Target, a Reverse transcriptase Ty1/copia-type domain-containing protein from Pentapetalae (possibly one domain of it): MTTATPATTPMCATTPLTLHTGTPLPDPTEYRATVGSLQYLSLTCPDISYAVNKLSQYMHRSTTDHWTAVKRILRYLVGTHTNGLFFSTQNTPSLHAFTDADWAGDKDDYMSTGAYLVYYGSHPIAWSSKKQSGIARSSTEAEYRSVANTTAEVTWIKSLLTELGIKTTTAPAIYCDNKGATYLCANPMFHSRMKHLALDYHFVRNHVQAGNIRVSHIHSSDQLADALTKPLSRPLFHTLRVKIGLATPRPS

Starting design, a 66-residue minibinder: SEERKKILRKTIEKYEKIFEEGELDPYLLFILIRLAQIASGEKPKPLPPTTEGQKRYVKEFKKKLE

Structure prediction before any mutation:
């Protein structure tokens, strides 16, 4: 396996991975150990976060297809071994985040994956890719849950920055590319179709009204969190990886 | 700075007490490492891309705060 060809992306975009594909592994010990190590590595490697989170969901019933997908992450890491998070020179310090959800992306149970990337200036400081705990009935609902989760994290990070004496400029900005979710964040009207989101809705609204956060719409091509919610084609994955701040060292 | 190290040390101790096990959650620890690099005004350096390197870096970071 150490001589395997490097992979250009951590997970194949064209072949969906499901719980029942492949043959159950007779001994899942190596699968569980490897995925456990990758979970720790994802704390410094945002580009593998989605793939690792997806494969961690199969630890109780891992198959040969799941193991092949784990080996692909390893092949990706071989090709990106010298990469790391590189931070550009920054201007005005600001706390902001990208939040996204892939509505009903899991082909087994149609649960959504939510993700965020939190930046201080140009520096990515926190990120997550995680299966949502409840079924969203629309892309707007899935995105709104991701906004709520991101609001909690950003608010906590801001309190941590204050404790450390690190200056911030204005209320943290949370960027999402769903116009419906953005509208719900900006308006006091509660839509009756969203009753099962009532706790998330009021949580986000309270923070927006208090001036603790801002929620702004971005174009989908600028949604950096896409790399953490779904497998992407090679060209799109590479583009987002560079924008996130992952690069190879320059040859000069 | 020495004042920054003191604040970081107290912050780590606070969160270790909250978690009862006496170990800081690795997710929080890496956030603190990134923020410490930013606050020092130094050029941020990439964290090691291996699990063993990450663990060593964490140990060295905690040692520097003592």
């Amino acid at each position: 396996m150490t001589t395997a060809t490097p992979a250009t992306t951590p997970m194949c975009a064209t072949t969906p991975l499901t719980l029942h594909t492949g043959t159950p592994l007779p001994d899942p010990t190596e699968y569980r150990a490897t995925v456990g190590s990758l979970q720790y590595l994802s704390l410094t490697c945002p580009d593998i976060s989605y793939a690792v989170n997806k494969l961690s969901q199969y630890m109780h019933r891992s198959t040969t297809d799941h193991w092949t997908a784990v080996k692909r992450i390893l092949r990706y890491l071989v090709g990106t071994h010298t990469n790391g998070l590189f931070f550009s020179t920054q201007n005005t310090p600001s706390l902001h985040a990208f939040t996204d959800a892939d509505w009903a992306g899991d082909k087994d149970d149609y649960m959504s994956t939510g993700a965020y990337l939190v930046y201080y200036g140009s520096h990515p400081i926190a990120w997550s890719s995680k299966k949502q705990s409840g079924i969203a009935r629309s892309s707007t609902e899935a995105e709104y849950r991701s906004v709520a989760n991101t609001t909690a994290e950003v608010t906590w990070i801001k309190s941590l920055l204050t404790e450390l004496g690190i200056k911030t400029t204005t209320a943290p900005a949370i960027y999402c590319d769903n116009k419906g979710a953005t509208y719900l964040c900006a308006n006091p009207m509660f839509h009756s179709r969203m009753k099962h989101l009532a706790l998330d809705y009021h949580f986000v609204r309270n923070h927006v009204q208090a001036g603790n956060i801002r929620v702004s719409h971005i174009h989908s091509s600028d949604q950096l969190a896409d790399a953490l919610t779904k497998p992407l084609s090679r060209p799109l994955f590479h583009t987002l990886r560079v924008k996130i701040g992952l690069a190879t060292p320059r040859p000069s | 700075s020495e004042e920054r190290k003191k604040i970081l040390r107290k912050t780590i101790e606070k969160y270790e007490k909250i978690f009862e096990e006496g170990e800081l959650d690795p997710y929080l620890l890496f956030i603190l490492i990134r923020l410490a690099q930013i606050a020092s005004g130094e050029k941020p350096k990439p964290l090691p891309p291996t699990t063993e390197g990450q663990k060593r870096y964490v140990k060295e970071f905690k040692k520097k705060l003592e």

The binder's second helix lay across target strand residues Ile125 to Trp127, between one target helix carrying Tyr40, Leu43 and Thr44 and another carrying Glu153, Trp156 and Leu160. Its first helix reached target Glu163 and Leu164, while a loop passed target Phe87 and led into a third helix beside target Tyr40. All structures here were modeled, so every effect on binding is a prediction and not a measurement.

The first mutant changed Tyr27 to Asp in the binder's second helix. The tyrosine had rested against target Leu43 and Glu153 and hydrogen-bonded to Tyr116 and Glu153. The substitution was predicted to diminish binding, and the starting design remained the running best. The mutant could not be placed reliably on the target, but an acid beside Glu153 would plausibly be repelled.

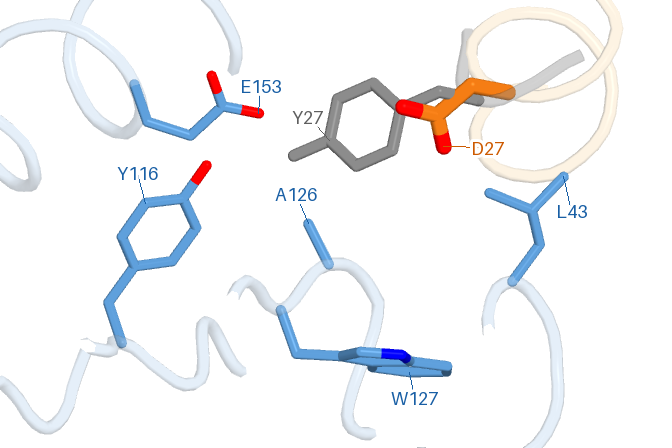
Tyr27 to Asp, with the old side chain in gray, the new one in orange and target residues, including Leu43, Tyr116 and Glu153, in blue. Each close-up shows one of several predicted models, with close polar atoms joined by dashes; the text goes by what most predictions agree on, which may be fewer bonds.

Binder Leu28, which lay against target Trp156 from the same helix, was changed to Lys. The calculation favored this mutant, and it became the running best. Lysine kept the Trp156 contact, probably through its long hydrocarbon stem. Binder Thr11 and Tyr15 gained hydrogen bonds to target Glu163, and Tyr15 met target Leu160. This closer fit of the first helix may have outweighed losses at target Tyr40, Gly84 and Tyr116.

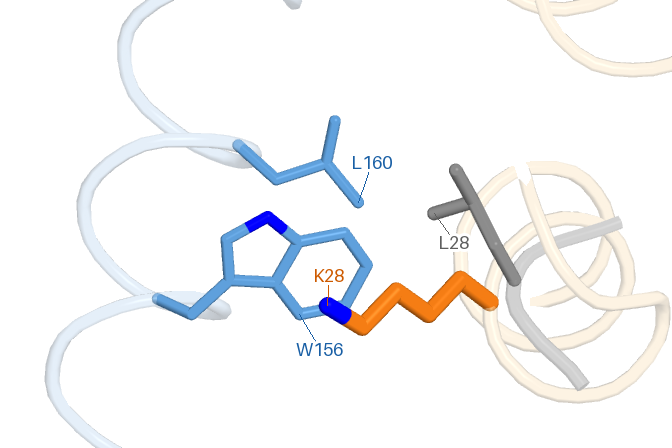
Leu28 to Lys beside target Trp156 and Leu160.

The next mutant combined Tyr27 to Lys with Ile31 to Thr in the second helix. In the running best, the tyrosine touched target Leu43 and hydrogen-bonded to Glu153 and the Trp127 backbone, while the isoleucine touched target Ala126, Trp156 and Ile157. The pair was predicted to boost binding and was carried forward. Lys27 kept target Leu43 and hydrogen-bonded to Tyr116. Thr31 kept target Trp156 and Ile157 and bonded to the Ile125 backbone. Either a positive charge near Glu153 or a hydroxyl beside the strand could have helped.

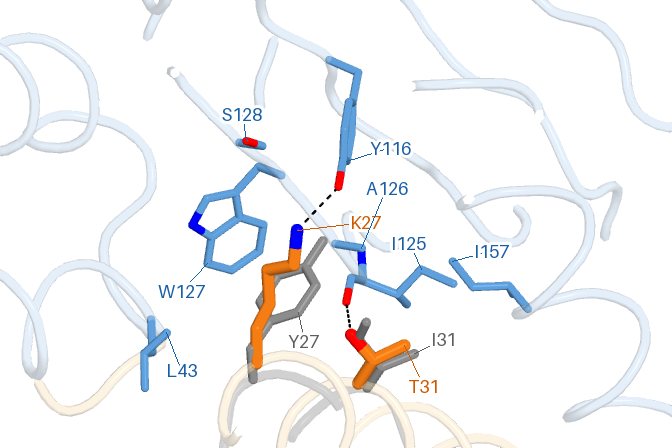
Tyr27 to Lys and Ile31 to Thr, with target Leu43, Tyr116, Ile125 and Ile157.

Arg34 to Met in the second helix came with Gln54 to Arg in the third. The arginine had hydrogen-bonded to the target backbone at Leu43 and Ile125 and leaned on Ile125 and Trp127, whereas the glutamine only grazed target Leu41. Predicted binding was essentially unchanged, and neither substitution was kept. Met34 retained only target Ile125, Arg54 reached target Tyr40, and binder Phe30 gained target Trp127. Gains may have offset losses.

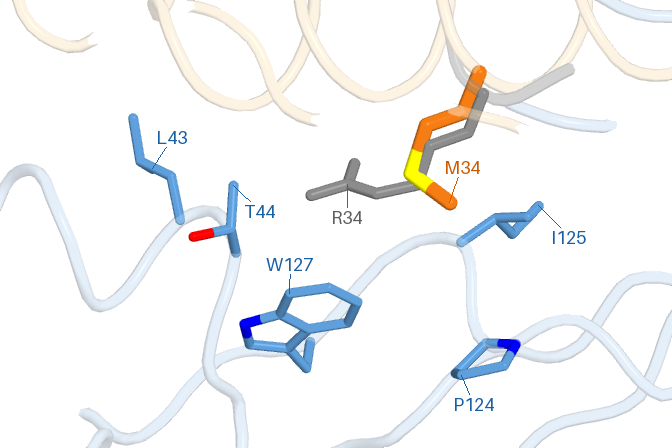
Arg34 to Met, with target Leu43, Ile125 and Trp127.

Binder Leu35 was changed to Ile. From the second helix, the leucine had filled a hydrophobic patch of target Tyr120, Ile125, Leu160, Leu161 and Leu164. The substitution was computed to be about neutral, so leucine stayed. Isoleucine reached the same patch apart from Leu160, suggesting some tolerance for a differently branched side chain of equal size.

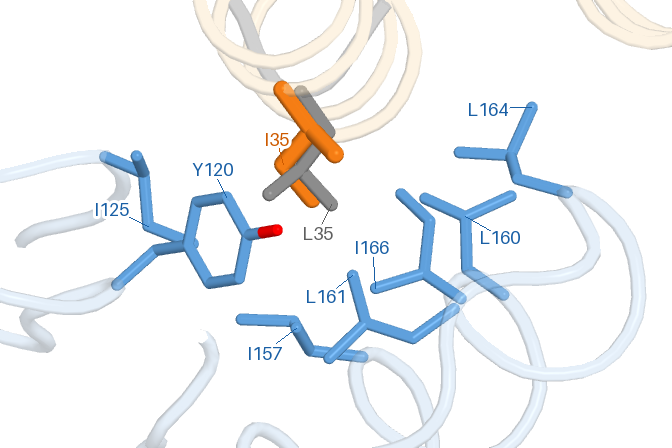
Leu35 to Ile among target Tyr120, Ile125, Leu160, Leu161 and Leu164.

Another mutant changed Gln54 to Ile alone, replacing the third-helix residue that skimmed target Leu41. It was predicted to boost binding greatly and became the running best. Ile54 itself made no lasting target contact, but binder Pro26 met target Tyr40, binder Pro49 met target Leu41, and binder Thr51 hydrogen-bonded to Tyr40. The benefit was probably indirect, perhaps through a better seating of the loop and third helix.

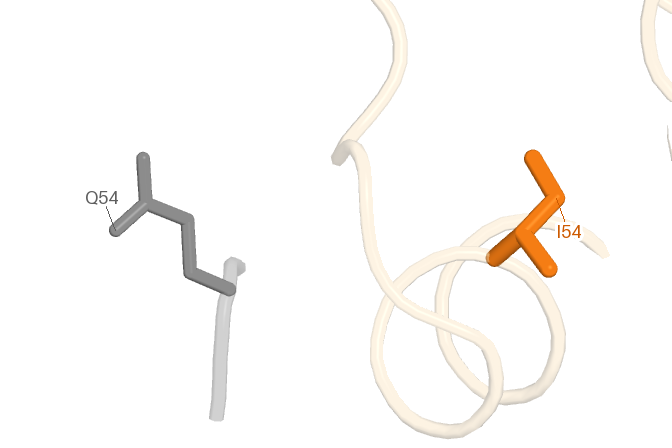
Gln54 to Ile, with the old binder laid onto the new pose and no target residue close enough to draw.

Binder Ala39, a second-helix residue in contact with target Ile166, was changed to Leu. The calculation disfavored the substitution, and it was dropped. Leucine touched target Leu164 as well as Ile166, but binder Thr11 lost its hydrogen bond to the target Glu163 backbone. The added bulk may have nudged the neighboring first helix out of position.

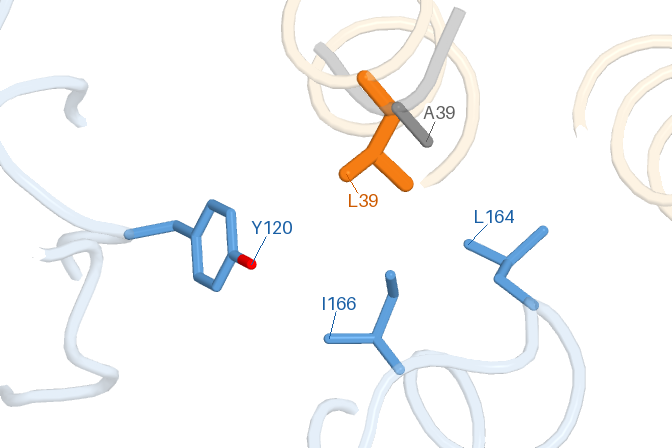
Ala39 to Leu near target Tyr120, Leu164 and Ile166.

In the binder's loop, Pro44 to Ile replaced a residue that rested on target Phe87. This was computed to be unfavorable, and proline stayed. Isoleucine kept Phe87 and added target His123, while binder Phe30 lost target Tyr40. Proline restricts the backbone, and its hold on the loop's shape may have mattered more than the added contact.

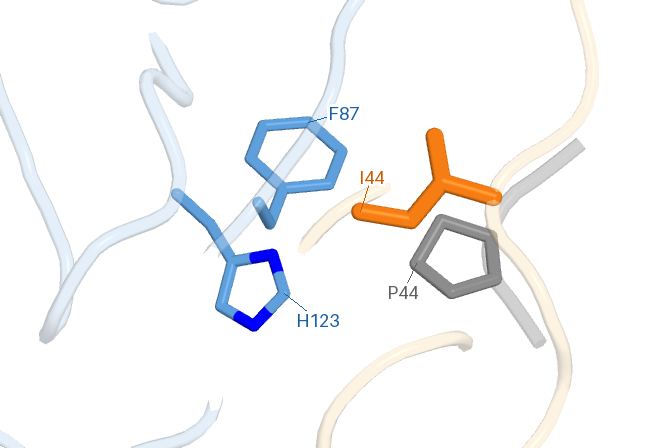
Pro44 to Ile beside target Phe87 and His123.

Tyr15 to Phe removed a hydroxyl from the binder's first helix. The tyrosine had lain against target Leu160 and Glu163 and hydrogen-bonded to the latter. The substitution was predicted to diminish binding sharply and was not kept. Phe15 had no stable target contact, and the helix's other contacts shifted: binder Ile7 and Leu8 left target Leu164, binder Lys10 moved onto it, and Thr11 lost its backbone bond. The hydroxyl had probably helped anchor the helix.

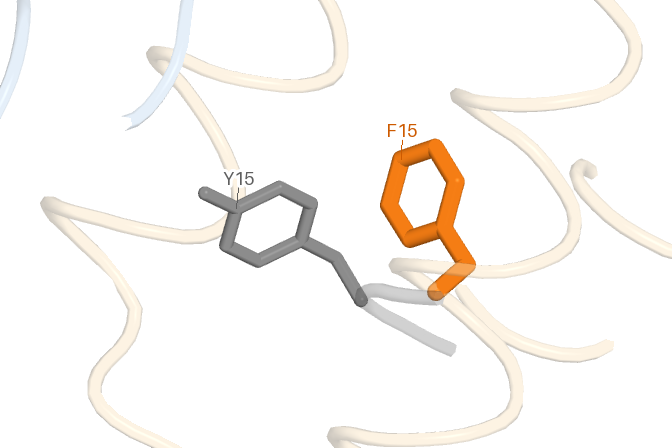
Tyr15 to Phe, with the old binder overlaid on the new pose and no target residue near enough to show.

Binder Thr31 was changed to Trp. The threonine had bonded to the target Ile125 backbone and nestled among Ile125, Trp156 and Ile157. The calculation strongly disfavored this mutant, and threonine stayed. Tryptophan spread over target Tyr116, Ala126, Glu153, Trp156 and Ile157 without the backbone bond, and binder Lys27 lost target Leu43 and Tyr116. The large ring appeared to crowd out its neighbor.

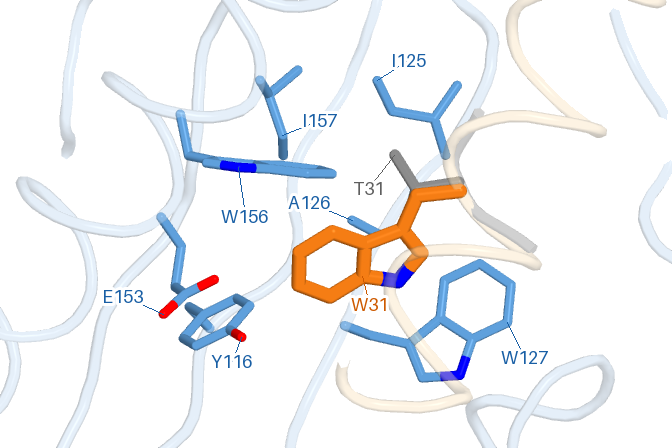
Thr31 to Trp, with target Tyr116, Ile125, Glu153 and Trp156.

Pro49 to Ile altered the binder loop where it touched target Leu41. It was computed to be highly unfavorable and was set aside. Isoleucine still touched Leu41, and binder Leu47 and Ile54 gained contacts, but binder Pro26 and Phe30 lost target Tyr40, and binder Ala39 lost target Ile166. A less constrained loop may have unsettled the second helix.

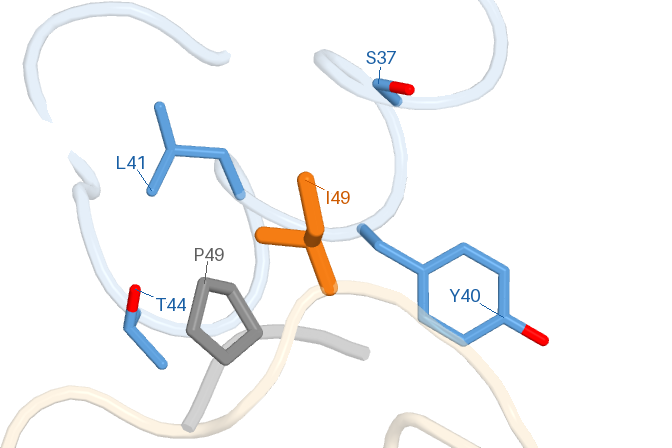
Pro49 to Ile near target Ser37, Tyr40, Leu41 and Thr44.

In the first helix, binder Thr11 was changed to Val. The threonine had hydrogen-bonded to the target Glu163 backbone and touched Leu164. Predicted binding hardly moved, and the running best stood. The similarly sized valine lay against both residues, and binder Arg4 gained a bond to the target Leu164 backbone. The threonine's hydrogen bond therefore seemed replaceable.

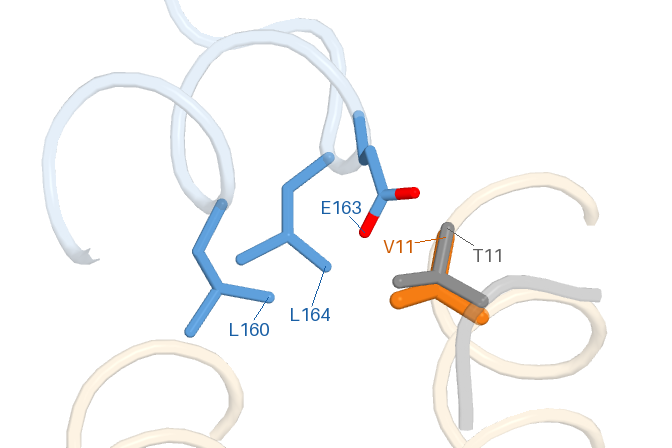
Thr11 to Val beside target Leu160, Glu163 and Leu164.

Thr11 to Trp replaced the same binder residue at target Glu163 and Leu164. This substitution was predicted to diminish binding substantially and was discarded. Tryptophan reached target Trp156, Ser159 and Leu160 and bonded to Glu163, but binder Phe30, Leu32 and Leu35 lost target Tyr40, Leu164 and Leu161, respectively. Since valine had been tolerated, the likely cause was bulk that disturbed the second helix.

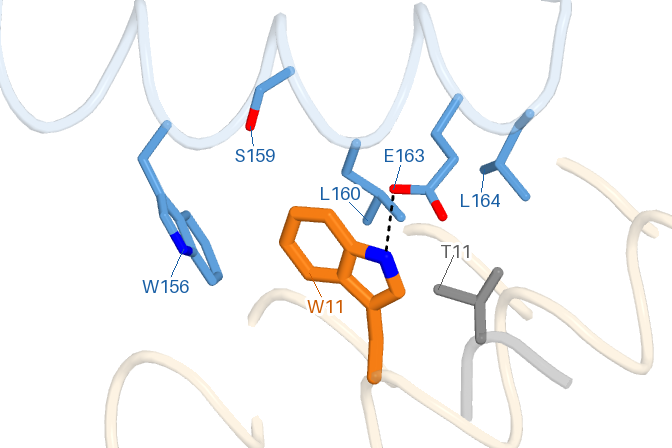
Thr11 to Trp, with target Trp156, Ser159, Leu160 and Glu163.

Thr31 to Ala was paired with Pro49 to Val. The second-helix threonine had bonded to the target Ile125 backbone and touched Trp156 and Ile157, and the loop proline had touched target Leu41. The pair was strongly disfavored by the calculation and was not adopted. Ala31 only brushed target Ile125, Ala126 and Trp156, while Val49 kept Leu41. An underfilled site, a looser loop or both could have been responsible.

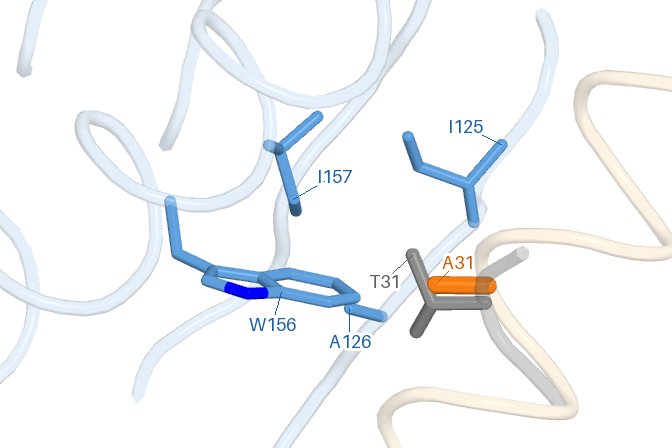
Thr31 to Ala, with target Ile125, Ala126, Trp156 and Ile157.

Pro26 to Val in the second helix was combined with Thr51 to Lys in the third. Both old residues had engaged target Tyr40, the threonine through a hydrogen bond. The pair was computed to be roughly neutral and was not carried forward. Both new side chains lay against Tyr40, and Val26 added target Leu43. Binder Lys27 gained bonds to target Ser128 and the Trp127 backbone, perhaps balancing the lost threonine bond and binder Phe30's departure from Tyr40.

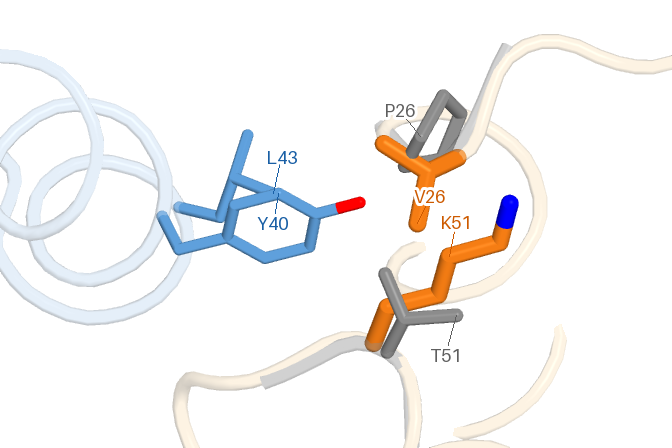
Pro26 to Val and Thr51 to Lys beside target Tyr40 and Leu43.

Binder Arg4, which hydrogen-bonded from the first helix to the target Gly165 backbone, was changed to Phe. The substitution was computed to be unfavorable, so arginine stayed. Phenylalanine made only glancing contact with target Leu164 and Ile166. Binder Thr11 lost its backbone bond, and binder Leu32 and Leu35 lost Leu164. The ring could not donate arginine's hydrogen bond, which may have steadied this end of the interface.

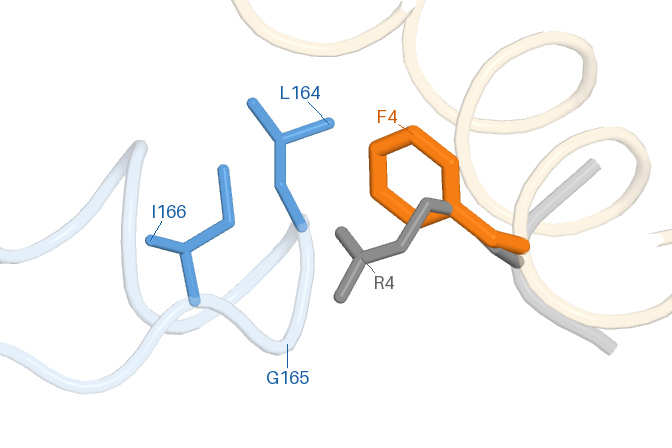
Arg4 to Phe near target Leu164, Gly165 and Ile166.

Glu20 to Met changed a first-helix binder residue with no persistent target contact. The calculation showed no clear preference, and glutamate stayed. Methionine did not engage the target either, consistent with a position outside the interface.

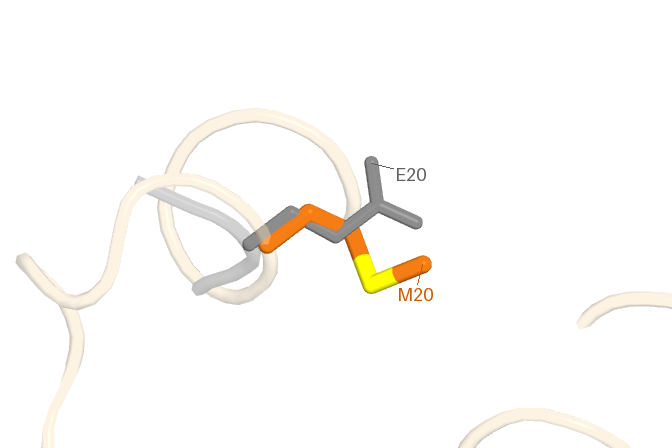
Glu20 to Met, with no target residue close enough to draw.

Binder Phe30 was changed to Trp in the second helix, where it had sat against target Tyr40, Leu43 and Thr44. This was predicted to diminish binding and was not kept. Tryptophan held Leu43 and Thr44 but lost Tyr40, suggesting that the larger ring fitted this surface less well.

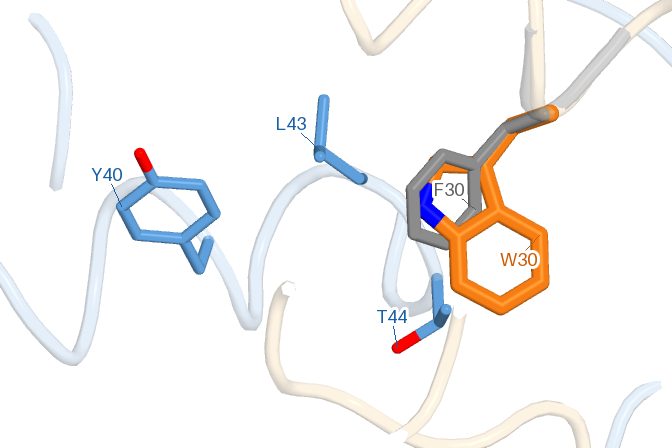
Phe30 to Trp beside target Tyr40, Leu43 and Thr44.

The overall best design carried Tyr27 to Lys, Leu28 to Lys, Ile31 to Thr and Gln54 to Ile. It was strongly favored over the start by the calculation, and its interface was modeled with confidence.

Final design: SEERKKILRKTIEKYEKIFEEGELDPKKLFTLIRLAQIASGEKPKPLPPTTEGIKRYVKEFKKKLE

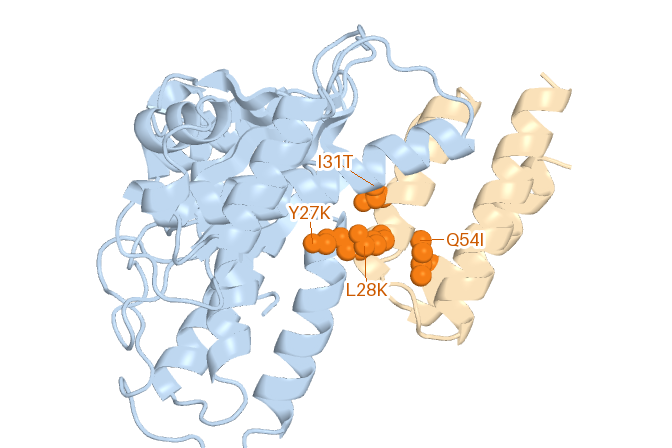
The whole final complex, with the target in pale blue, the binder in pale orange and side chains that differ from the start as orange spheres.

Against this target, the predictions favored a second helix with closely fitted side chains: Phe30 on target Tyr40, Leu43 and Thr44, Leu or Ile at binder position 35 in the patch around target Ile125 and Leu164, and a small Ala39. Binder Thr31 and Arg34 hydrogen-bonded to the target backbone, although Thr31 was favored only as a pair with Lys27, and Arg34 was replaceable in one double mutant. Near target Glu153, positive charge appeared to suit binder positions 27 and 28, and Lys28 formed a salt bridge to it in the final model.

On the flanks, the predictions favored hydrogen-bond donors at binder Tyr15 and Arg4 for target Glu163 and Gly165, a compact Thr or Val at binder position 11, and the loop prolines at 44 and 49. They also favored Ile54, despite its lack of steady target contact. They disfavored Asp at binder position 27, removal of the Tyr15 hydroxyl, and extra bulk at 11, 30, 31 and 39, even where the larger side chain reached more of the target.